Substitutions in a nanobody against a putative pre-16S rRNA nuclease

The target, a putative pre-16S rRNA nuclease from Hyphomonadaceae (possibly one domain of it): MAVIELDSLPRTGVLLGIDPGAKAMGVAATDALRMIASPVEVVHRGKTLAPSLARLFEIYDERGAVALVIGLPLNMDGTEGRRAQSARALAYNILLKRDVPILFQDERLSSAEAENAMLEAAISRKRLAERIDAQAAAIILKSTLALLDRAG

The starting nanobody, numbered sequentially rather than by an antibody scheme: QVQLVESGGGLVQAGDSLRLSCAASGLTSSIEAMGWFRQAPGREREFVASISSSGTITYGTDSVKGRFAISRDNAKNTMYLQMNSLKPEDTAVYYCAASVPIGRGISLKYWGQGTQVTVSS

Here is the predicted structure of the unmutated complex.
Amino acid sequence: MAVIELDSLPRTGVLLGIDPGAKAMGVAATDALRMIASPVEVVHRGKTLAPSLARLFEIYDERGAVALVIGLPLNMDGTEGRRAQSARALAYNILLKRDVPILFQDERLSSAEAENAMLEAAISRKRLAERIDAQAAAIILKSTLALLDRAG
Amino acid sequence: QVQLVESGGGLVQAGDSLRLSCAASGLTSSIEAMGWFRQAPGREREFVASISSSGTITYGTDSVKGRFAISRDNAKNTMYLQMNSLKPEDTAVYYCAASVPIGRGISLKYWGQGTQVTVSS
């Protein structure tokens, strides 16, 4: 399967969203009808990537996911910087372990919306950082679902 | 297009059972999957259960698995949610949803108006 475009996404089924942070991966999932997207878990990165990928695949299988959506943090002018290259490297490492469909989602501005929502809820600074990664993954999935709705 | 109407909600006591129905009308042969979602006051809407046209069933959380059972009667274009051993935490507006694929990962999405379920202790 490998990296795919939006029009090659499986017709139905659970999508698993990833916000590929430096210290952790935020994980979210849709329902099988892709009606909503919900935060699931923050998978912390250790010294090596393998345990984090193993946990990611456990979530993938537990949720019955049919594809991954990985946030692609482009520069505002649409070019790729260090964070976008790191997101692509994550996708490559996933595909080395398991051949699953991966869609990149342009996430310009989406992280700011998640951070603002959590700050308005007056969540502690430490808990905010941990929960914002999973919420950012949910925002990434919501953006993908919105694109799918517009394509229709 | 598809229209969805929920029924069967009401006020019950903890431990009771309740059966929700969702009647679909319109271009119902195009429906790929149907599902139940719920929203408690002050909380985000959450997934409860779904059933595909092939009969594949998925449940949202372990707390509903084993207590709730989703089923579908294709001849009547009706989906059901049997809710057993109800708890006050199950109190919510329950929404029916359907998806209609139209090509290459794209689906039209339909929501019902919702039916209130209230479980008193």

All the structures and binding effects here were computed, and none was measured.

The first variant put leucine in place of Ala97 and valine in place of Ile106, both in the nanobody's CDR3. Ala97 had rested against the target's Met35, and Ile106 against its Ala151 and Gly152. Set against the starting design, the variant was predicted to bind far worse. No reliable bound arrangement emerged. Leucine may have been too bulky beside Met35, but the two effects could not be separated.

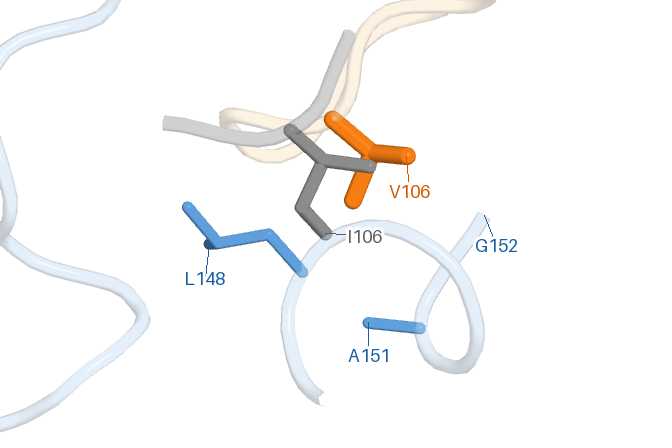
Valine in place of Ile106, overlaid on the earlier pose near target Leu148, Ala151 and Gly152, with the old side chain gray, the new one orange and target residues blue. In every panel, a dashed line is a polar contact in that particular model; the description keeps to bonds found in a majority of the models.

The next variant had alanine in place of Ser99 and phenylalanine in place of Ile102, again in CDR3. Ser99 had lain against target Leu33, while Ile102 only grazed Gly152. Predicted recognition of the target was much poorer than in the starting design. The model could not place the nanobody with confidence, leaving no contacts to explain the loss.

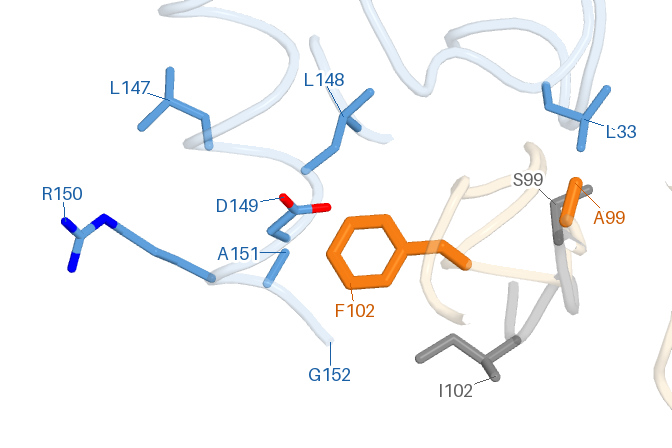
Alanine in place of Ser99 and phenylalanine in place of Ile102, overlaid on the earlier pose with target Leu33 and Leu147 through Gly152.

Then came phenylalanine in place of Met34 in CDR1, with glutamate in place of Lys109 in CDR3. Met34 had merely brushed target Leu33. Lys109 had packed against target Arg34 and Met35, hydrogen-bonded to the Arg34 backbone and formed a salt bridge with Asp149. The modelled association was far weaker than at the start, with no dependable pose. Charge reversal was the likelier cause, since glutamate would face an aspartate of like charge and could not donate the hydrogen bond.

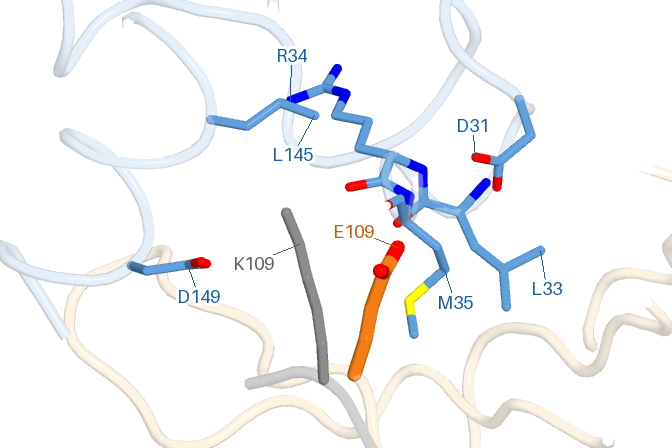
Glutamate in place of Lys109, overlaid on the earlier pose beside target Arg34, Met35 and Asp149.

Arginine in place of Ile106 was tried alone, at the position that had touched target Ala151 and Gly152. This variant was predicted to be a better binder than the starting nanobody and became the best design so far. The arginine lay against Gly152, the last residue of the target chain. A long, polar side chain probably suited the exposed backbone where the helix ends.

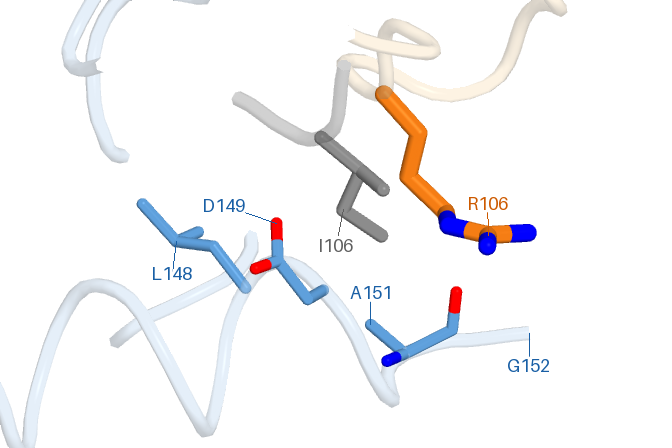
Arginine in place of Ile106, with target Asp149, Ala151 and Gly152.

Glutamate in place of Ser107 changed the neighboring CDR3 residue, which had made only glancing contact with target Arg11. The computed verdict was strongly destabilizing for binding, relative to the best design so far. An acid near an arginine looked reasonable on paper, but no trustworthy pose was found, and the cause remained unclear.

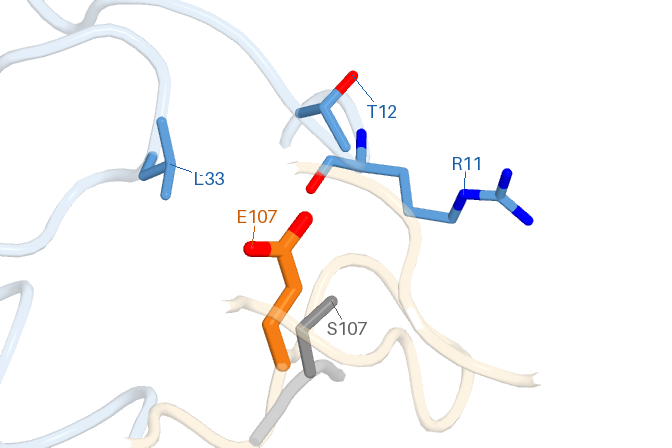
Glutamate in place of Ser107, with target Arg11, Thr12 and Leu33.

Another variant combined aspartate in place of Gly35, in CDR1, with leucine in place of Ala97. The glycine had just reached target Leu33, and the alanine had sat against Met35. Compared with the best design so far, its predicted binding was far inferior, and it had no convincing pose. Both variants carrying Leu97 had now fared badly, suggesting limited room there, although a charge beside the hydrophobic Leu33 could also have been costly.

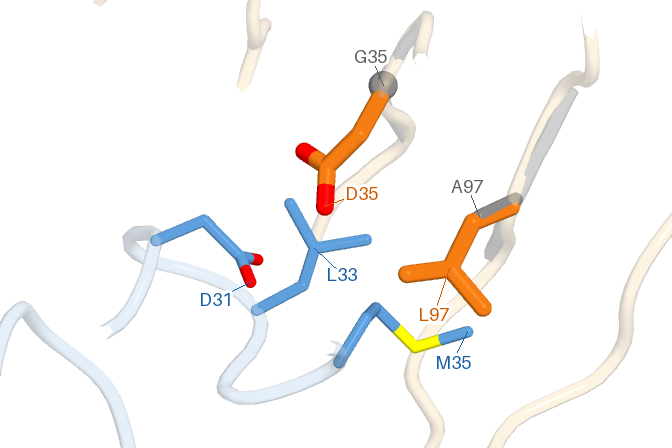
Aspartate in place of Gly35 and leucine in place of Ala97, overlaid on the earlier pose with target Asp31, Leu33 and Met35.

Aspartate in place of Ser107 was paired with tryptophan in place of Tyr110. These CDR3 residues had lightly touched target Arg11 and Met35, respectively. Modelled recognition fell far below that of the best design so far. Asp107 did form a salt bridge with Arg11, and the nanobody's Pro101 gained contact with that arginine, but the nanobody's Glu32 lost its own bridge to it. Trp110 remained peripheral. Taken with the glutamate result, this suggested that an acid at 107 competed with an existing pairing.

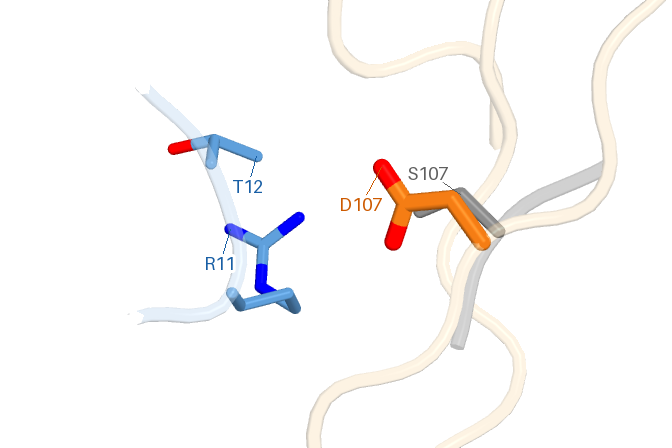
Aspartate in place of Ser107, with target Arg11 and Thr12.

The following variant carried isoleucine in place of Ala33, in CDR1, and valine in place of Ile102. Ala33 had packed against target Leu33, whereas Ile102 had no consistent contact in this background. The predicted association was stronger than in the best design so far, and both substitutions were kept. Ile33 reached target Thr12 and Ala32 as well as Leu33, while Val102 stayed clear of the target. Fuller hydrophobic packing at 33 was the plausible explanation, though it was not tested alone.

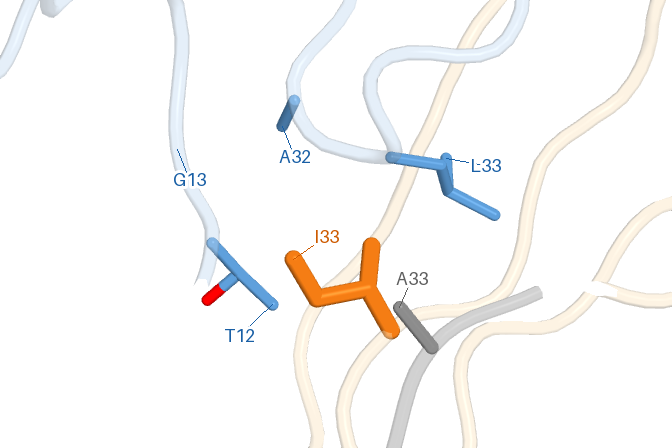
Isoleucine in place of Ala33, with target Thr12, Ala32 and Leu33.

Phenylalanine in place of Tyr110 removed a hydroxyl from a residue that only skimmed target Met35. The variant was predicted to be about as good a binder as the best design so far and was not adopted. The contact stayed marginal, so the hydroxyl apparently contributed little.

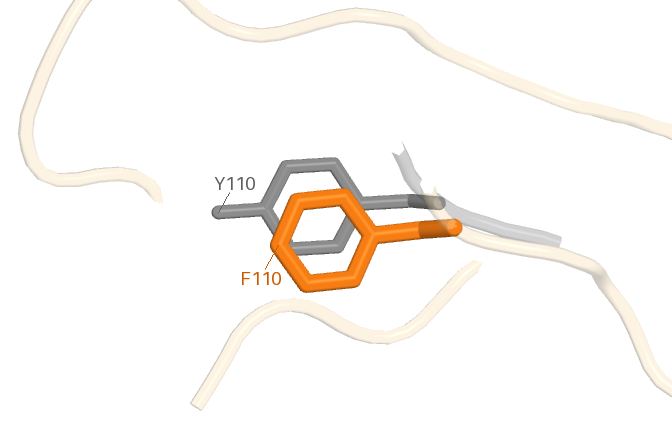
Phenylalanine in place of Tyr110, with no target residue near enough to be drawn.

In CDR1, threonine in place of Ile33 came with glutamine in place of Met34. Ile33 had covered target Thr12, Ala32 and Leu33, and Met34 had grazed Leu33. The pair was computed to destabilize binding relative to the best design so far. Thr33 retained only Leu33, and Gln34 stayed at the margin. The nanobody's Arg106 also lost a hydrogen bond it had by then been making to the target's Ala151 backbone. The smaller, more polar threonine probably filled the site less well, though glutamine may have contributed.

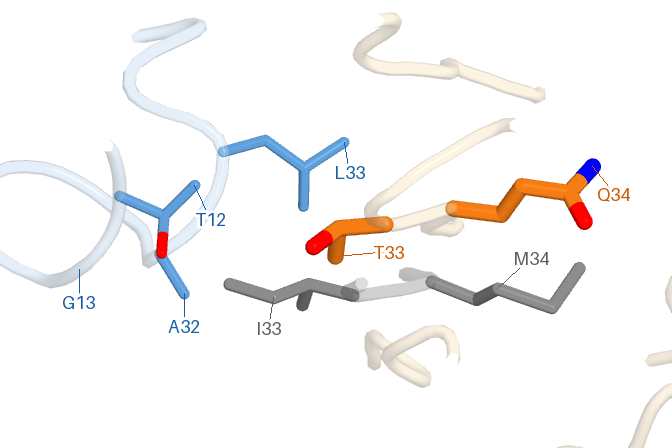
Threonine in place of Ile33 and glutamine in place of Met34, with target Thr12, Ala32 and Leu33.

Tryptophan in place of Lys109 replaced the residue that engaged target Arg34, Met35 and Asp149. Against the best design so far, predicted binding proved far inferior. The nanobody took a different pose, with Trp109 against the target's Asn75, Met76 and Arg108 and making a backbone hydrogen bond with its Asn116. Like glutamate, tryptophan could not pair with Asp149, which suggested that the lysine helped anchor the original pose.

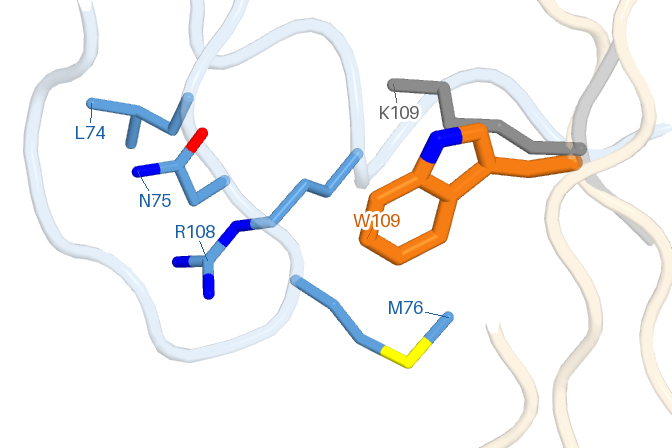
Tryptophan in place of Lys109, with the old binder overlaid on the new pose near target Asn75, Met76 and Arg108.

Next were glutamine in place of Ser50, in CDR2, and alanine in place of Arg106. Ser50 had brushed target Ala32 and Leu33, while Arg106 had packed on Ala151 and hydrogen-bonded to its backbone. Recognition was predicted to be much poorer than in the best design so far. Gln50 packed on Ala32 and bonded to its backbone, but Ala106 gave up Ala151 and only grazed Arg11, and the nanobody's Ile33 lost target Thr12. The new hydrogen bond apparently could not offset those losses.

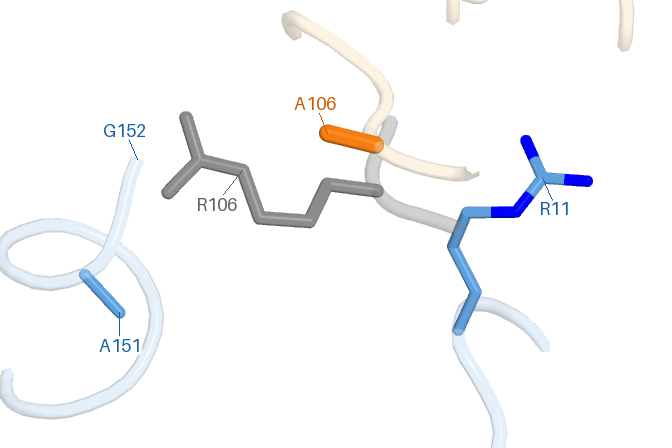
Alanine in place of Arg106, with target Arg11, Ala151 and Gly152.

Tyrosine in place of Ala98 was combined with arginine in place of Leu108, both in CDR3. Ala98 had been in slight contact with target Leu33, and Leu108 had no lasting contact. The modelled association was stronger than in the best design so far, and both were carried forward. Tyr98 still only brushed Leu33, and the new arginine just reached Gly152. These contacts did not explain the gain, and neither substitution could be credited alone.

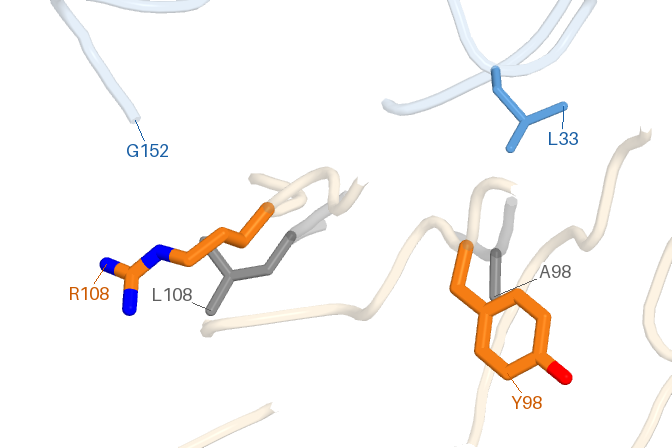
Tyrosine in place of Ala98 and arginine in place of Leu108, with target Leu33 and Gly152.

A further variant had alanine in place of Ile33 and leucine in place of Arg106. The isoleucine had spanned target Thr12, Ala32 and Leu33, and the arginine had packed and hydrogen-bonded at Ala151. It was a worse predicted binder than the best design so far. Ala33 touched only Leu33, and Leu106 kept the packing without the hydrogen bond. The nanobody's Lys109 lost its salt bridge to Asp149 while gaining a bond to the Leu33 backbone. This fitted a preference for bulk at 33 and a polar tip at 106, without separating the two.

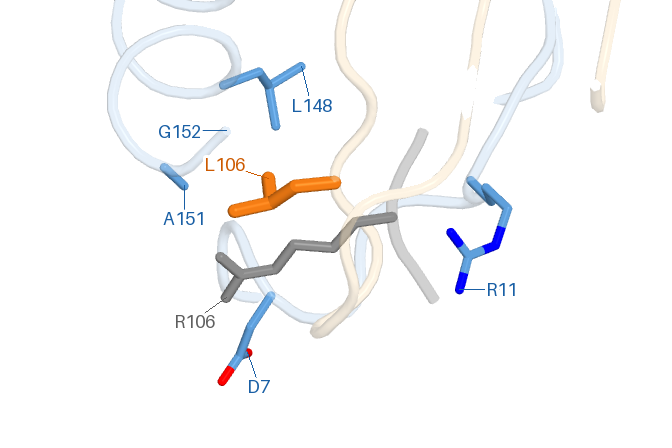
Leucine in place of Arg106, with target Arg11, Ala151 and Gly152.

Leucine in place of Gly35 came with asparagine in place of Ser50. Both original residues had lightly touched target Leu33, and the serine also Ala32. The calculation judged the pair severely destabilizing for binding compared with the best design so far, and gave no reliable pose. Every enlargement at either position had fared badly, so crowding was plausible, although none had been tried alone.

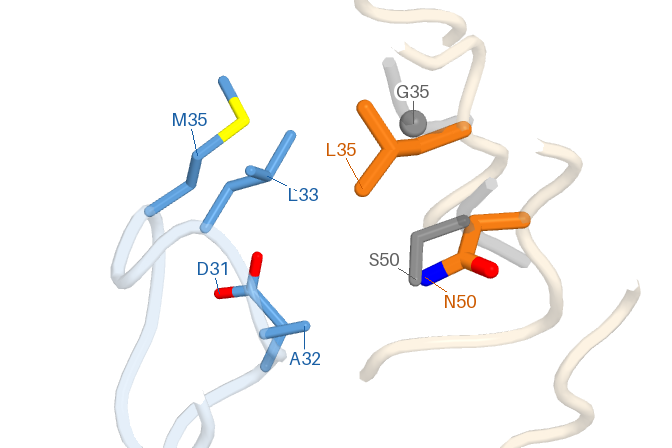
Leucine in place of Gly35 and asparagine in place of Ser50, overlaid on the earlier pose with target Asp31, Ala32, Leu33 and Met35.

Phenylalanine in place of Met34 was then tried by itself, where methionine had grazed target Leu33. Its predicted binding was essentially indistinguishable from that of the best design so far, and it was not kept. Phe34 was equally peripheral, though the nanobody's Ser99 lost its packing on Leu33. This tolerance, albeit in a later background, pointed to Glu109 as the problem in the earlier pairing.

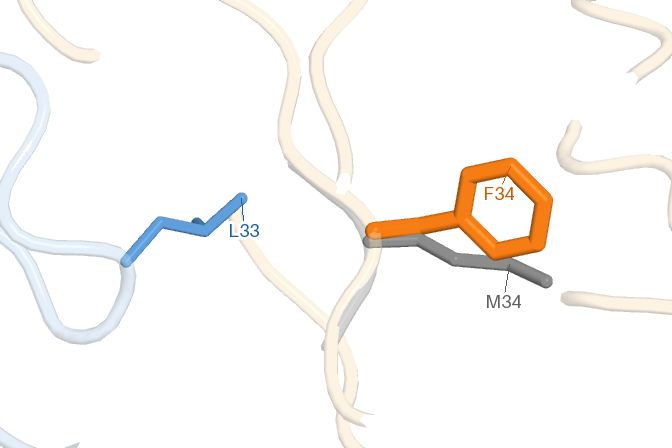
Phenylalanine in place of Met34, with target Leu33.

Arginine in place of Ser99 lengthened a side chain that had rested on target Leu33. Computed recognition was poorer than in the best design so far. Arg99 packed against Thr12 and Leu33 and hydrogen-bonded to the backbones of Arg11 and Leu33, so the contacts alone did not account for the drop. Bringing a positive charge near target Arg11 and Arg34 may have cost more than those bonds returned.

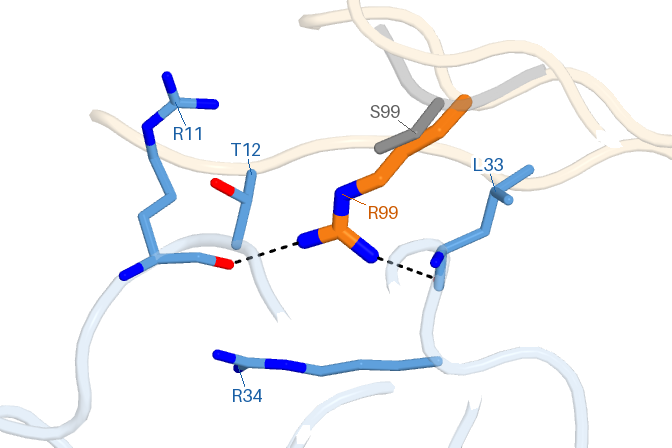
Arginine in place of Ser99, with target Arg11, Thr12, Leu33 and Arg34.

The best design overall had isoleucine in place of Ala33, tyrosine in place of Ala98, valine in place of Ile102, and arginine in place of both Ile106 and Leu108. It was predicted to bind far better than the start, with a confidently modelled interface.

Its sequence: QVQLVESGGGLVQAGDSLRLSCAASGLTSSIEIMGWFRQAPGREREFVASISSSGTITYGTDSVKGRFAISRDNAKNTMYLQMNSLKPEDTAVYYCAYSVPVGRGRSRKYWGQGTQVTVSS

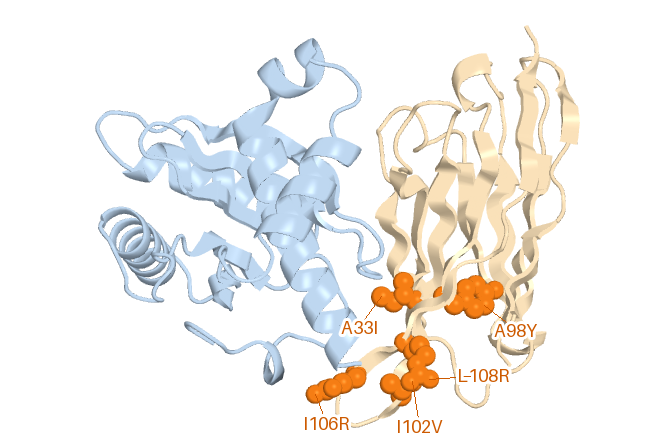
The final complex, with the target pale blue, the nanobody pale orange and the side chains that differ from the start as orange spheres.

Overall, the predictions favored a binder that covered the target's loop from Asp31 to Ile36 with mostly hydrophobic side chains. The nanobody's Ile33 met Thr12, Ala32 and Leu33, with Ser99 also on Leu33 and Ala97 on Met35. Framework residues Phe37, Phe47 and Trp111, never varied, together covered Asp31, Met35 and Ile36. Around that patch, the predictions favored lysine at 109 for target Asp149 and the Arg34 backbone, arginine at 106 for the Ala151 backbone, and Glu32 left paired with target Arg11. Tyr98 and Arg108 were favored as a pair, for unclear reasons.

The predictions argued against replacing Lys109, putting an acid at 107 or putting arginine at 99. On evidence from paired substitutions only, they also disfavored shrinking Ile33 or enlarging binder positions 35, 50 and 97. Phenylalanine at 34 or 110 was tolerated but brought no predicted gain.